# Designing a nanobody against a bacterial GIY-YIG domain protein

The target is a bacterial protein containing a GIY-YIG domain, a fold often found in nucleases. The binding site takes in a stretch of β-strand, neighboring helices and nearby loops.

Target sequence: MRVGITVYVLRSKLTGKRYVGITNDLPRRLREHQSKASKAGQLLGEFEVLRQEHFASHEAARSREKFLKSGQGRKWLDEQYGTGPARGG

Starting nanobody (VHH): QVKLEESGGGSVQAGGSLRLSCAASGHTDGLVTMGWFRQVPGKEREGVARITTGVGIKWYADSVRDRFTISQDNAKNTVYLQMNSLKLEDTAIYYCTLQRLLVIPGEPPPYVWGQGTQVTVSS

In silico complex, binder last:
Amino acid sequence: MRVGITVYVLRSKLTGKRYVGITNDLPRRLREHQSKASKAGQLLGEFEVLRQEHFASHEAARSREKFLKSGQGRKWLDEQYGTGPARGG
Amino acid sequence: QVKLEESGGGSVQAGGSLRLSCAASGHTDGLVTMGWFRQVPGKEREGVARITTGVGIKWYADSVRDRFTISQDNAKNTVYLQMNSLKLEDTAIYYCTLQRLLVIPGEPPPYVWGQGTQVTVSS
Repeated sequence: MRVGITVYVLRSKLTGKRYVGITNDLPRRLREHQSKASKAGQLLGEFEVLRQEHFASHEAARSREKFLKSGQGRKWLDEQYGTGPARGG
Repeated sequence: QVKLEESGGGSVQAGGSLRLSCAASGHTDGLVTMGWFRQVPGKEREGVARITTGVGIKWYADSVRDRFTISQDNAKNTVYLQMNSLKLEDTAIYYCTLQRLLVIPGEPPPYVWGQGTQVTVSS
């Protein structure tokens, strides 16, 4: 049974920049990014998955996505995973 | 709930190879990332290599890129770290980790840590 919407966060290995996305099928979406079948995948290059969060409604998921893309959300992610592009701690 | 069983490690001359293994047992929901951190005494732990299992997304620290290879055997919930062309600088305690990526919004992903295994590279 496939239910719910996933908000996920990726990080580019080359630049350290994060990408926030939303999907109803995370494994499929990640394969699209890996194969560069998406604009985000093309921009990210090689990447890692930092987190996924499930939501029962698209509205709740989009609200979370919007927060994570905001300045406050960026600062929150910096606290959880560190700051800056390029790997390194 | 999740347990990590580590194996491999030991001593080798520079230029040599070692293979680490880490098997996970227990139930997890969502994607997980398994891999290794390492720690040299007196320094902070640093990530070495990780793989998000199932989807096969890999990450390597720049210092080990092209020398180390992480791989998975999903049937056994096991990941392997093949360490080739070892250098003196690779000497460290290597810790297997498992991180569940499915988390409650606002919380950090939890880590499970192995007990660590010594890797010593001598000249």

Residues are numbered sequentially along each chain, not by an antibody scheme. All structures and binding outcomes here are computational estimates, and none has been measured. Each trial changes the template, meaning the best binder so far, and is compared with it.

## Pro105Lys + Pro108Glu

In the binder's CDR3, Pro105 rests against target Glu53 and Phe55, while Pro108 only grazes target Gln80. The pair of changes is predicted to be strongly unfavorable for binding and is dropped.

No reliable bound structure emerges. Replacing two rigid prolines with flexible, charged residues may cost the loop its shape.

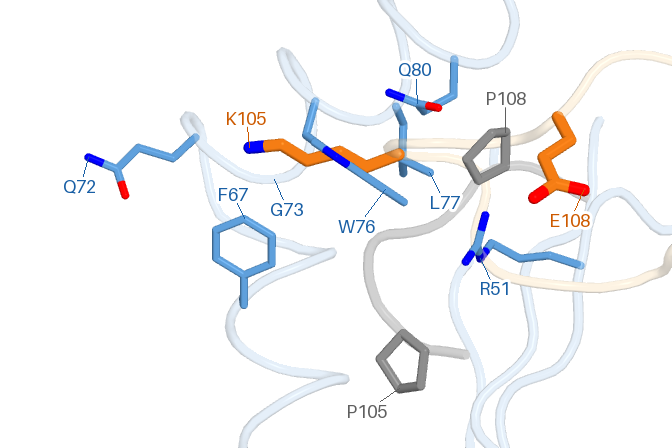
Pro105Lys + Pro108Glu laid onto the template's pose near target Arg51, Trp76 and Gln80, with old side chains gray, new ones orange and target residues blue. Each close-up shows one of several predicted models, with close polar atoms joined by dashes; the text counts only contacts that most of the models share.

## Trp59Leu

Binder Trp59, in CDR2, lies against target Lys13. The Trp59Leu variant is predicted to bind better and becomes the template.

Leu59 touches both Lys13 and Glu48 of the target. The backbone hydrogen bond to Lys13 passes from binder Lys58 to Tyr60, and binder Arg50 no longer sits near the like charge of target Arg11. The smaller side chain probably lets CDR2 settle more comfortably.

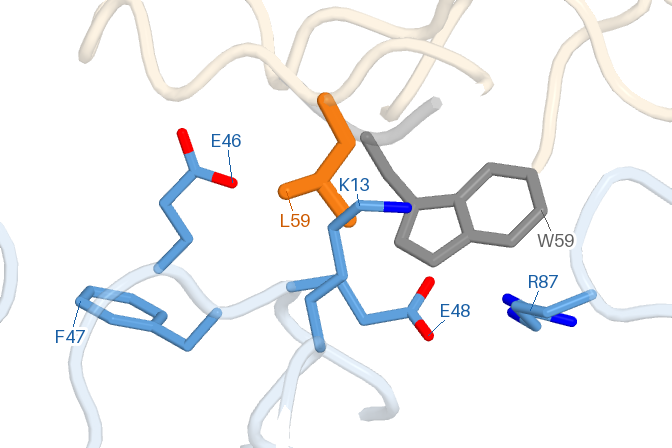
Trp59Leu with target Lys13, Glu46, Phe47 and Glu48.

## Thr52Lys + Gly56Thr

Binder Thr52 and Gly56, both in CDR2, make only glancing contact with target Val49 and Gln34, respectively. With these changes, the modelled association deteriorates sharply, and the template stays.

The variant has no dependable pose. A long, charged lysine may fit poorly beside Val49, or a β-branched threonine may strain the loop, but the trial cannot separate the two.

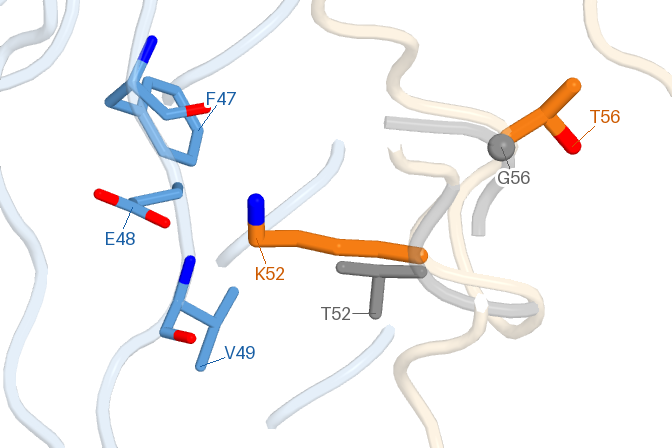
Thr52Lys + Gly56Thr laid onto the template's pose beside target Phe47, Glu48 and Val49.

## Leu59Trp + Glu107Lys

Binder Leu59 contacts target Lys13 and Glu48, and Glu107 in CDR3 has a backbone hydrogen bond with target Arg51. After both changes, the binder is expected to bind more loosely, so neither is kept.

Trp59 touches Lys13 and Ala86 but leaves Glu48. Lys107 finds no lasting partner, and binder Ile104 also loses its hydrogen bond to Arg51. Tryptophan has already fared worse than leucine at 59, and a positive charge near Arg51 may add to the cost.

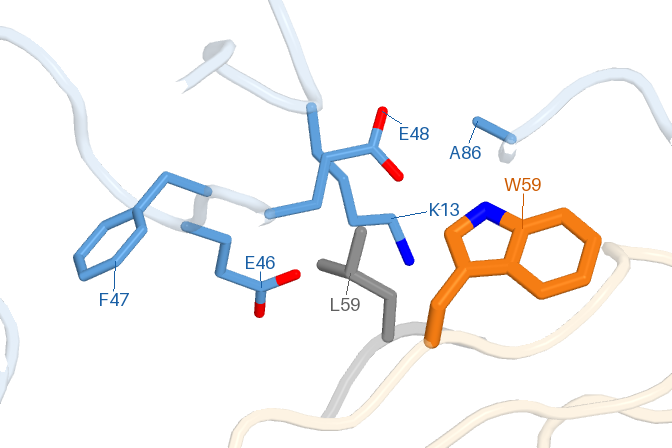
Leu59Trp with target Lys13, Glu48 and Ala86.

## Leu101Arg + Leu102Phe

In CDR3, binder Leu101 leans on target Val49 and pairs its backbone with Gln52. Leu102 lies across target Gln52, Glu53 and His54. The computed verdict is highly detrimental, and the template is unchanged.

The model cannot place this variant with confidence. Arginine brings a charge to a nonpolar contact and phenylalanine adds bulk, either of which could upset the backbone pairing.

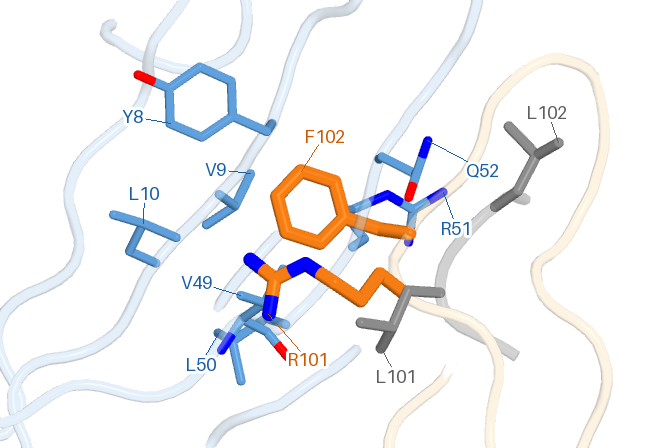
Leu101Arg + Leu102Phe laid onto the template's pose along target Val49, Leu50, Arg51 and Gln52.

## Leu31Phe + Leu101Ile + Pro109Ile

Binder Leu31, in CDR1, touches target Leu26 and has a backbone hydrogen bond with Gln52. In CDR3, Leu101 meets target Val49 and Gln52, and Pro109 meets Tyr81. The combination is predicted to be very unfavorable and is discarded.

No trustworthy complex results. All three new residues are nonpolar, which suggests that these sites depend on shape as well as hydrophobicity.

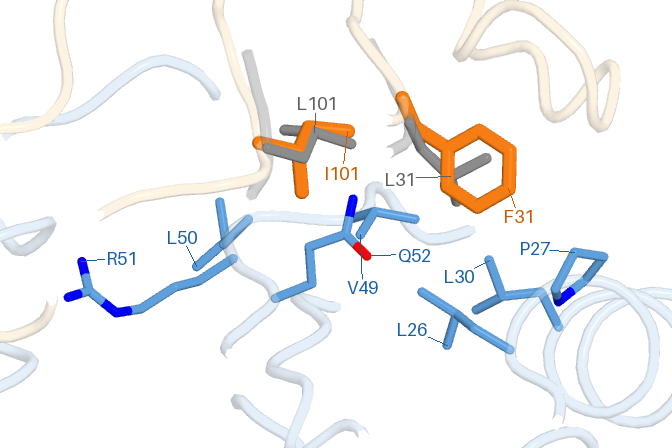
Leu31Phe and Leu101Ile with target Leu26, Pro27, Val49 and Gln52.

## Gly30Asn + Gln99Tyr

Binder Gly30 in CDR1 brushes target Gln52, and Gln99 in CDR3 brushes target Leu50. This variant is predicted to bind much worse, so the template stands.

Its pose is uncertain, and such light original contacts explain little. Both changes add bulk, possibly where there is no room.

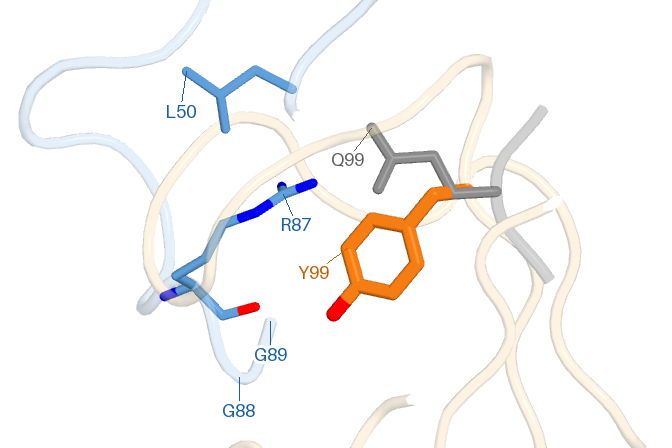
Gln99Tyr laid onto the template's pose near target Leu50, Arg87, Gly88 and Gly89.

## Ile57Met + Pro109Lys

Binder Ile57, in CDR2, nestles against target Leu30 and Phe47, while Pro109 sits on target Tyr81. With these changes, the predicted association weakens greatly, and both are dropped.

No convincing binding mode appears. Flexible methionine may fill the hydrophobic patch less well, and lysine gives up proline's ring against the tyrosine. Either could be responsible.

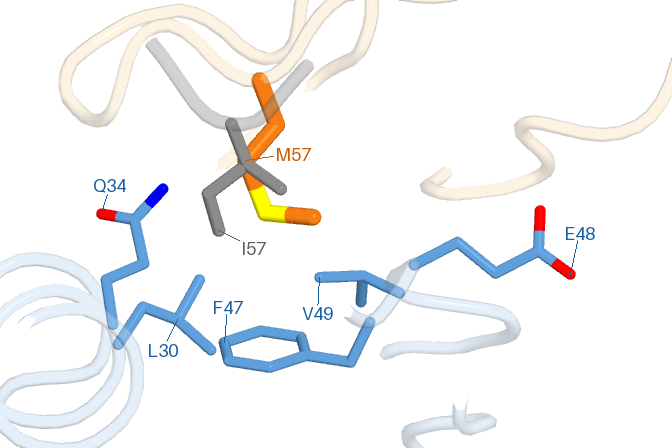
Ile57Met with target Leu30, Gln34 and Phe47.

## Gly106Val

Binder Gly106, in CDR3, lightly touches target Arg51, Glu53, Arg64 and Trp76. After Gly106Val, the binder is expected to bind more loosely, and glycine stays.

Val106 makes no stable contact. Binder Ile104 loses its hydrogen bond to Arg51, and Pro105 lifts off target Glu53 and Phe55. Glycine probably permits a turn or close approach that seats its neighbors.

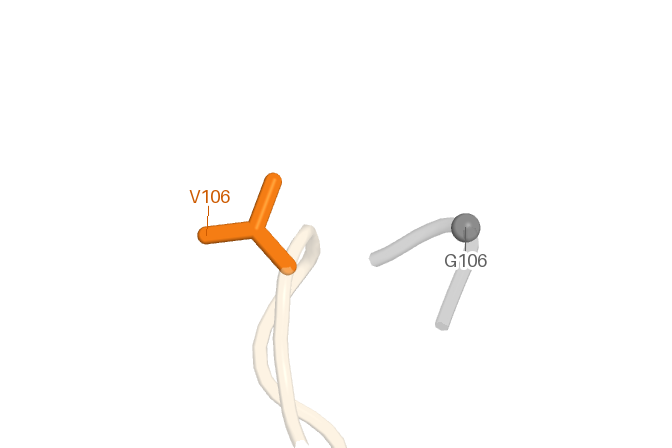
Gly106Val, with the old binder laid onto the new pose and no target residue close enough to draw.

## Gly56Asp + Leu59Ile

In CDR2, binder Gly56 skims target Gln34, and Leu59 contacts target Lys13 and Glu48. The computed verdict is beneficial, and this variant becomes the template.

Asp56 gains a backbone hydrogen bond with Gln34. Ile59 touches target Lys13, Glu46, Phe47 and Glu48, and binder Pro105 now reaches target Arg64. The added contacts plausibly explain the gain, though neither change is tested alone.

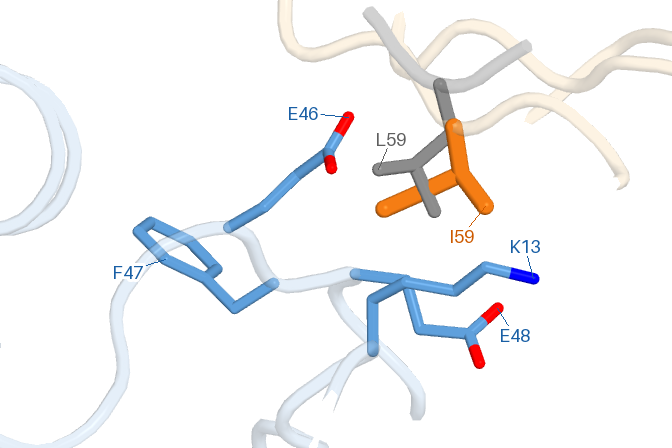
Leu59Ile with target Lys13, Glu46, Phe47 and Glu48.

## Leu31Ile + Gly106Leu + Pro109Asp

Binder Leu31 contacts target Leu26 and hydrogen-bonds with Gln52. Gly106 sits loosely among target Arg51, Glu53, Arg64 and Trp76, and Pro109 rests on Gln80 and Tyr81. Together the changes are predicted to be strongly unfavorable, and none is kept.

Ile31 touches Leu26 and Pro27 but loses the hydrogen bond. Leu106 only brushes Arg51, and Asp109 has no steady partner. Binder Val55 and Ile57 gain contacts with target Arg31 and Gln34, respectively, but Leu101 loses Val49 and its backbone pairing with Gln52, and Leu102 also leaves Gln52. The new CDR2 contacts apparently cannot make up for CDR3 slipping along or off the strand.

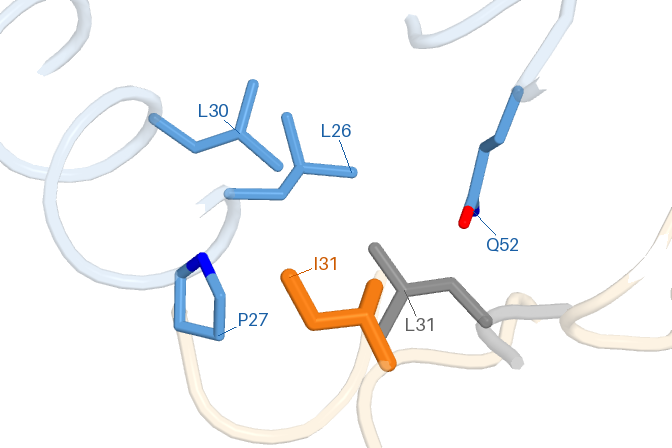
Leu31Ile with target Leu26, Pro27, Leu30 and Gln52.

## Ile59Leu + Ile104Ser + Pro110Glu

Binder Ile59 contacts target Lys13 and Glu46 through Glu48. In CDR3, Ile104 has a backbone hydrogen bond with target Arg51, and Pro110 has no stable contact. This variant is predicted to bind better and becomes the template.

Leu59 keeps the same partners, Ser104 keeps the hydrogen bond, and Glu110 stays free of the target, so contacts do not explain the gain. Polar residues may simply suit 104 and 110, where the side chains do little packing against the target.

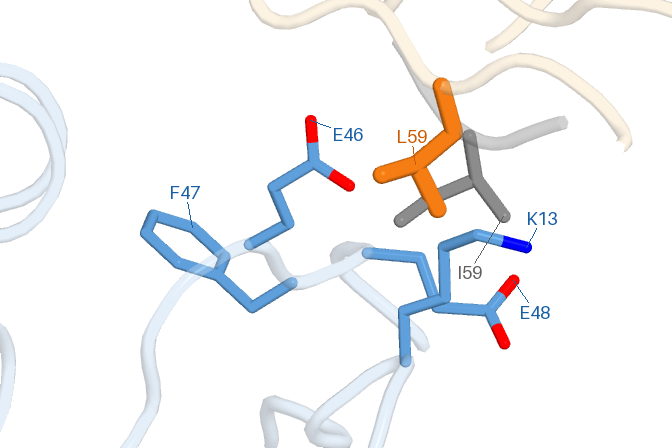
Ile59Leu with target Lys13, Glu46, Phe47 and Glu48.

## Arg100Asn + Ser104Pro + Glu110Asp

In CDR3, binder Arg100 and Glu110 have no lasting target contact, while Ser104 hydrogen-bonds with target Arg51 through the backbone. With these changes, the modelled association holds about level, and the template is retained.

Asn100 and Asp110 remain unengaged, and Pro104 preserves the bond. Since proline has no backbone NH, that bond presumably uses the carbonyl, which would explain why several side chains support it.

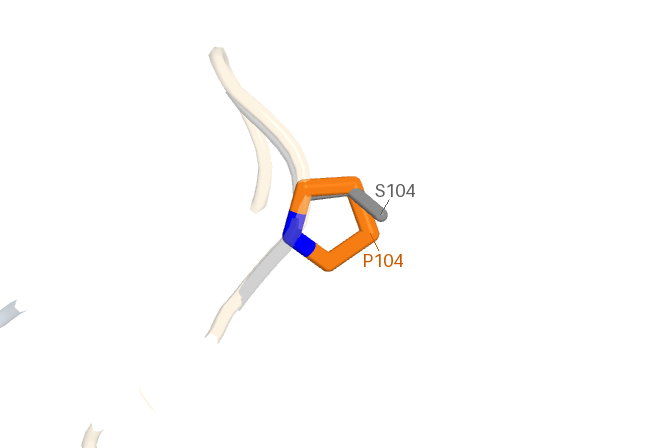
Ser104Pro, with no target residue close enough to draw.

## Leu102Phe

Binder Leu102 lies across target Gln52, Glu53 and His54. After Leu102Phe, the binder is expected to bind more loosely, so leucine stays.

Phe102 keeps Gln52 and His54 but loses Glu53, suggesting that a flat ring follows the strand less well. The loss is smaller than with Leu101Arg + Leu102Phe, which hints that the arginine did harm there, although the templates differ.

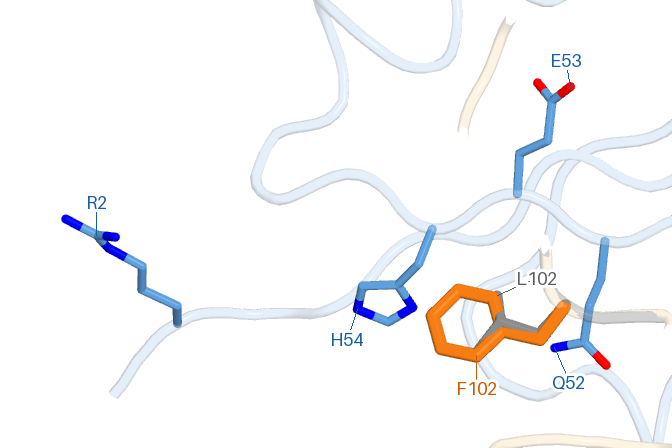
Leu102Phe with target Arg2, Gln52, Glu53 and His54.

## Val55Trp + Ile57Val + Gly106Leu

In CDR2, binder Val55 touches target Pro27 and Leu30, and Ile57 touches Leu30 and Phe47. Gly106 lightly contacts target Arg51, Glu53, Arg64 and Trp76. The computed verdict is severely detrimental, and the template stays.

The binder has no well-defined placement. Tryptophan may crowd the helix, valine may underfill the patch beside it, and losing Gly106 has been costly even alone.

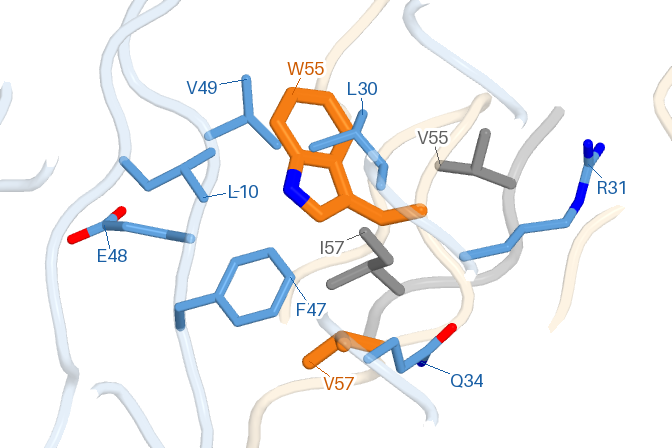
Val55Trp + Ile57Val laid onto the template's pose near target Leu30, Arg31, Gln34 and Phe47.

## Leu31Val + Ile57Gln

Binder Leu31 contacts target Leu26 and hydrogen-bonds with Gln52, while Ile57 sits against target Leu30 and Phe47. The pair is predicted to be very unfavorable for binding and is not kept.

No credible pose results. Valine shortens one hydrophobic contact and glutamine puts a polar amide into another, so both could contribute.

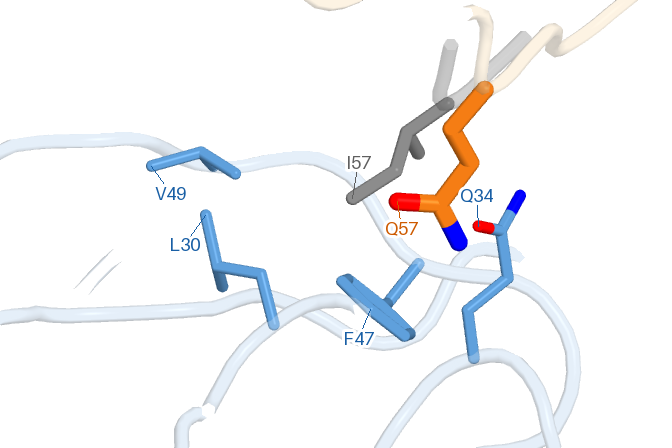
Ile57Gln laid onto the template's pose near target Leu30, Gln34, Phe47 and Val49.

## The final design

The best design comes from the Ile59Leu + Ile104Ser + Pro110Glu trial and differs from the start by Gly56Asp + Trp59Leu + Ile104Ser + Pro110Glu. It is predicted to bind far better than the starting nanobody, with a confidently modelled interface.

Final sequence: QVKLEESGGGSVQAGGSLRLSCAASGHTDGLVTMGWFRQVPGKEREGVARITTGVDIKLYADSVRDRFTISQDNAKNTVYLQMNSLKLEDTAIYYCTLQRLLVSPGEPPEYVWGQGTQVTVSS

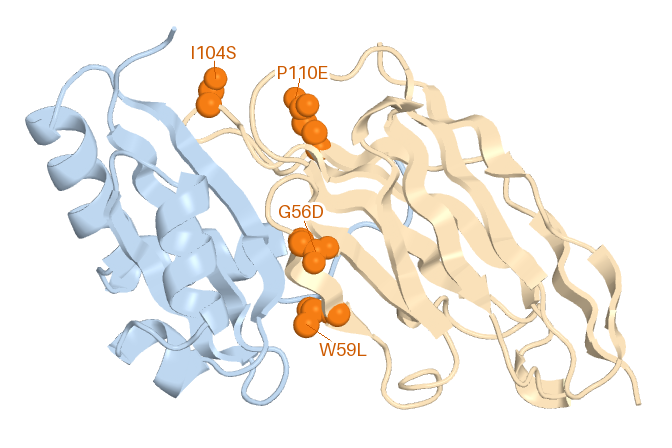
The final complex, with the target pale blue, the binder pale orange and side chains that differ from the start as orange spheres.

## What the target wants from a binder

The predictions favor a CDR3 that runs along the target's strand, with binder Leu101 and Val103 pairing their backbones with target Gln52. Leucine is preferred to phenylalanine at 102. Binder positions 104 and 107 hold target Arg51 through backbone hydrogen bonds, and Gly106 appears to keep that turn seated. Pro105 and Pro109 rest on patches around target Phe55 and Tyr81.

Around the target's helix, the predictions favor the original aliphatic residues: binder Leu31 on Leu26, Val55 on Pro27 and Leu30, and Ile57 on Leu30 and Phe47. Position 59 does better with leucine than tryptophan beside target Lys13 and Glu48, and isoleucine also fits. Asp56, which arrives with another change, adds a hydrogen bond to target Gln34. In the final model, binder Arg50 and Arg65 form salt bridges with target Glu48 and Glu46, respectively. Binder positions 100, 104 and 110 appear to tolerate different side chains.

The clearest changes to avoid are bulk at 106 and phenylalanine at 102, each predicted to weaken binding on its own. Every variant replacing Leu31, Ile57, Leu101 or Pro109 also fares far worse, though always with accompanying changes, so the case for keeping each of them is less direct.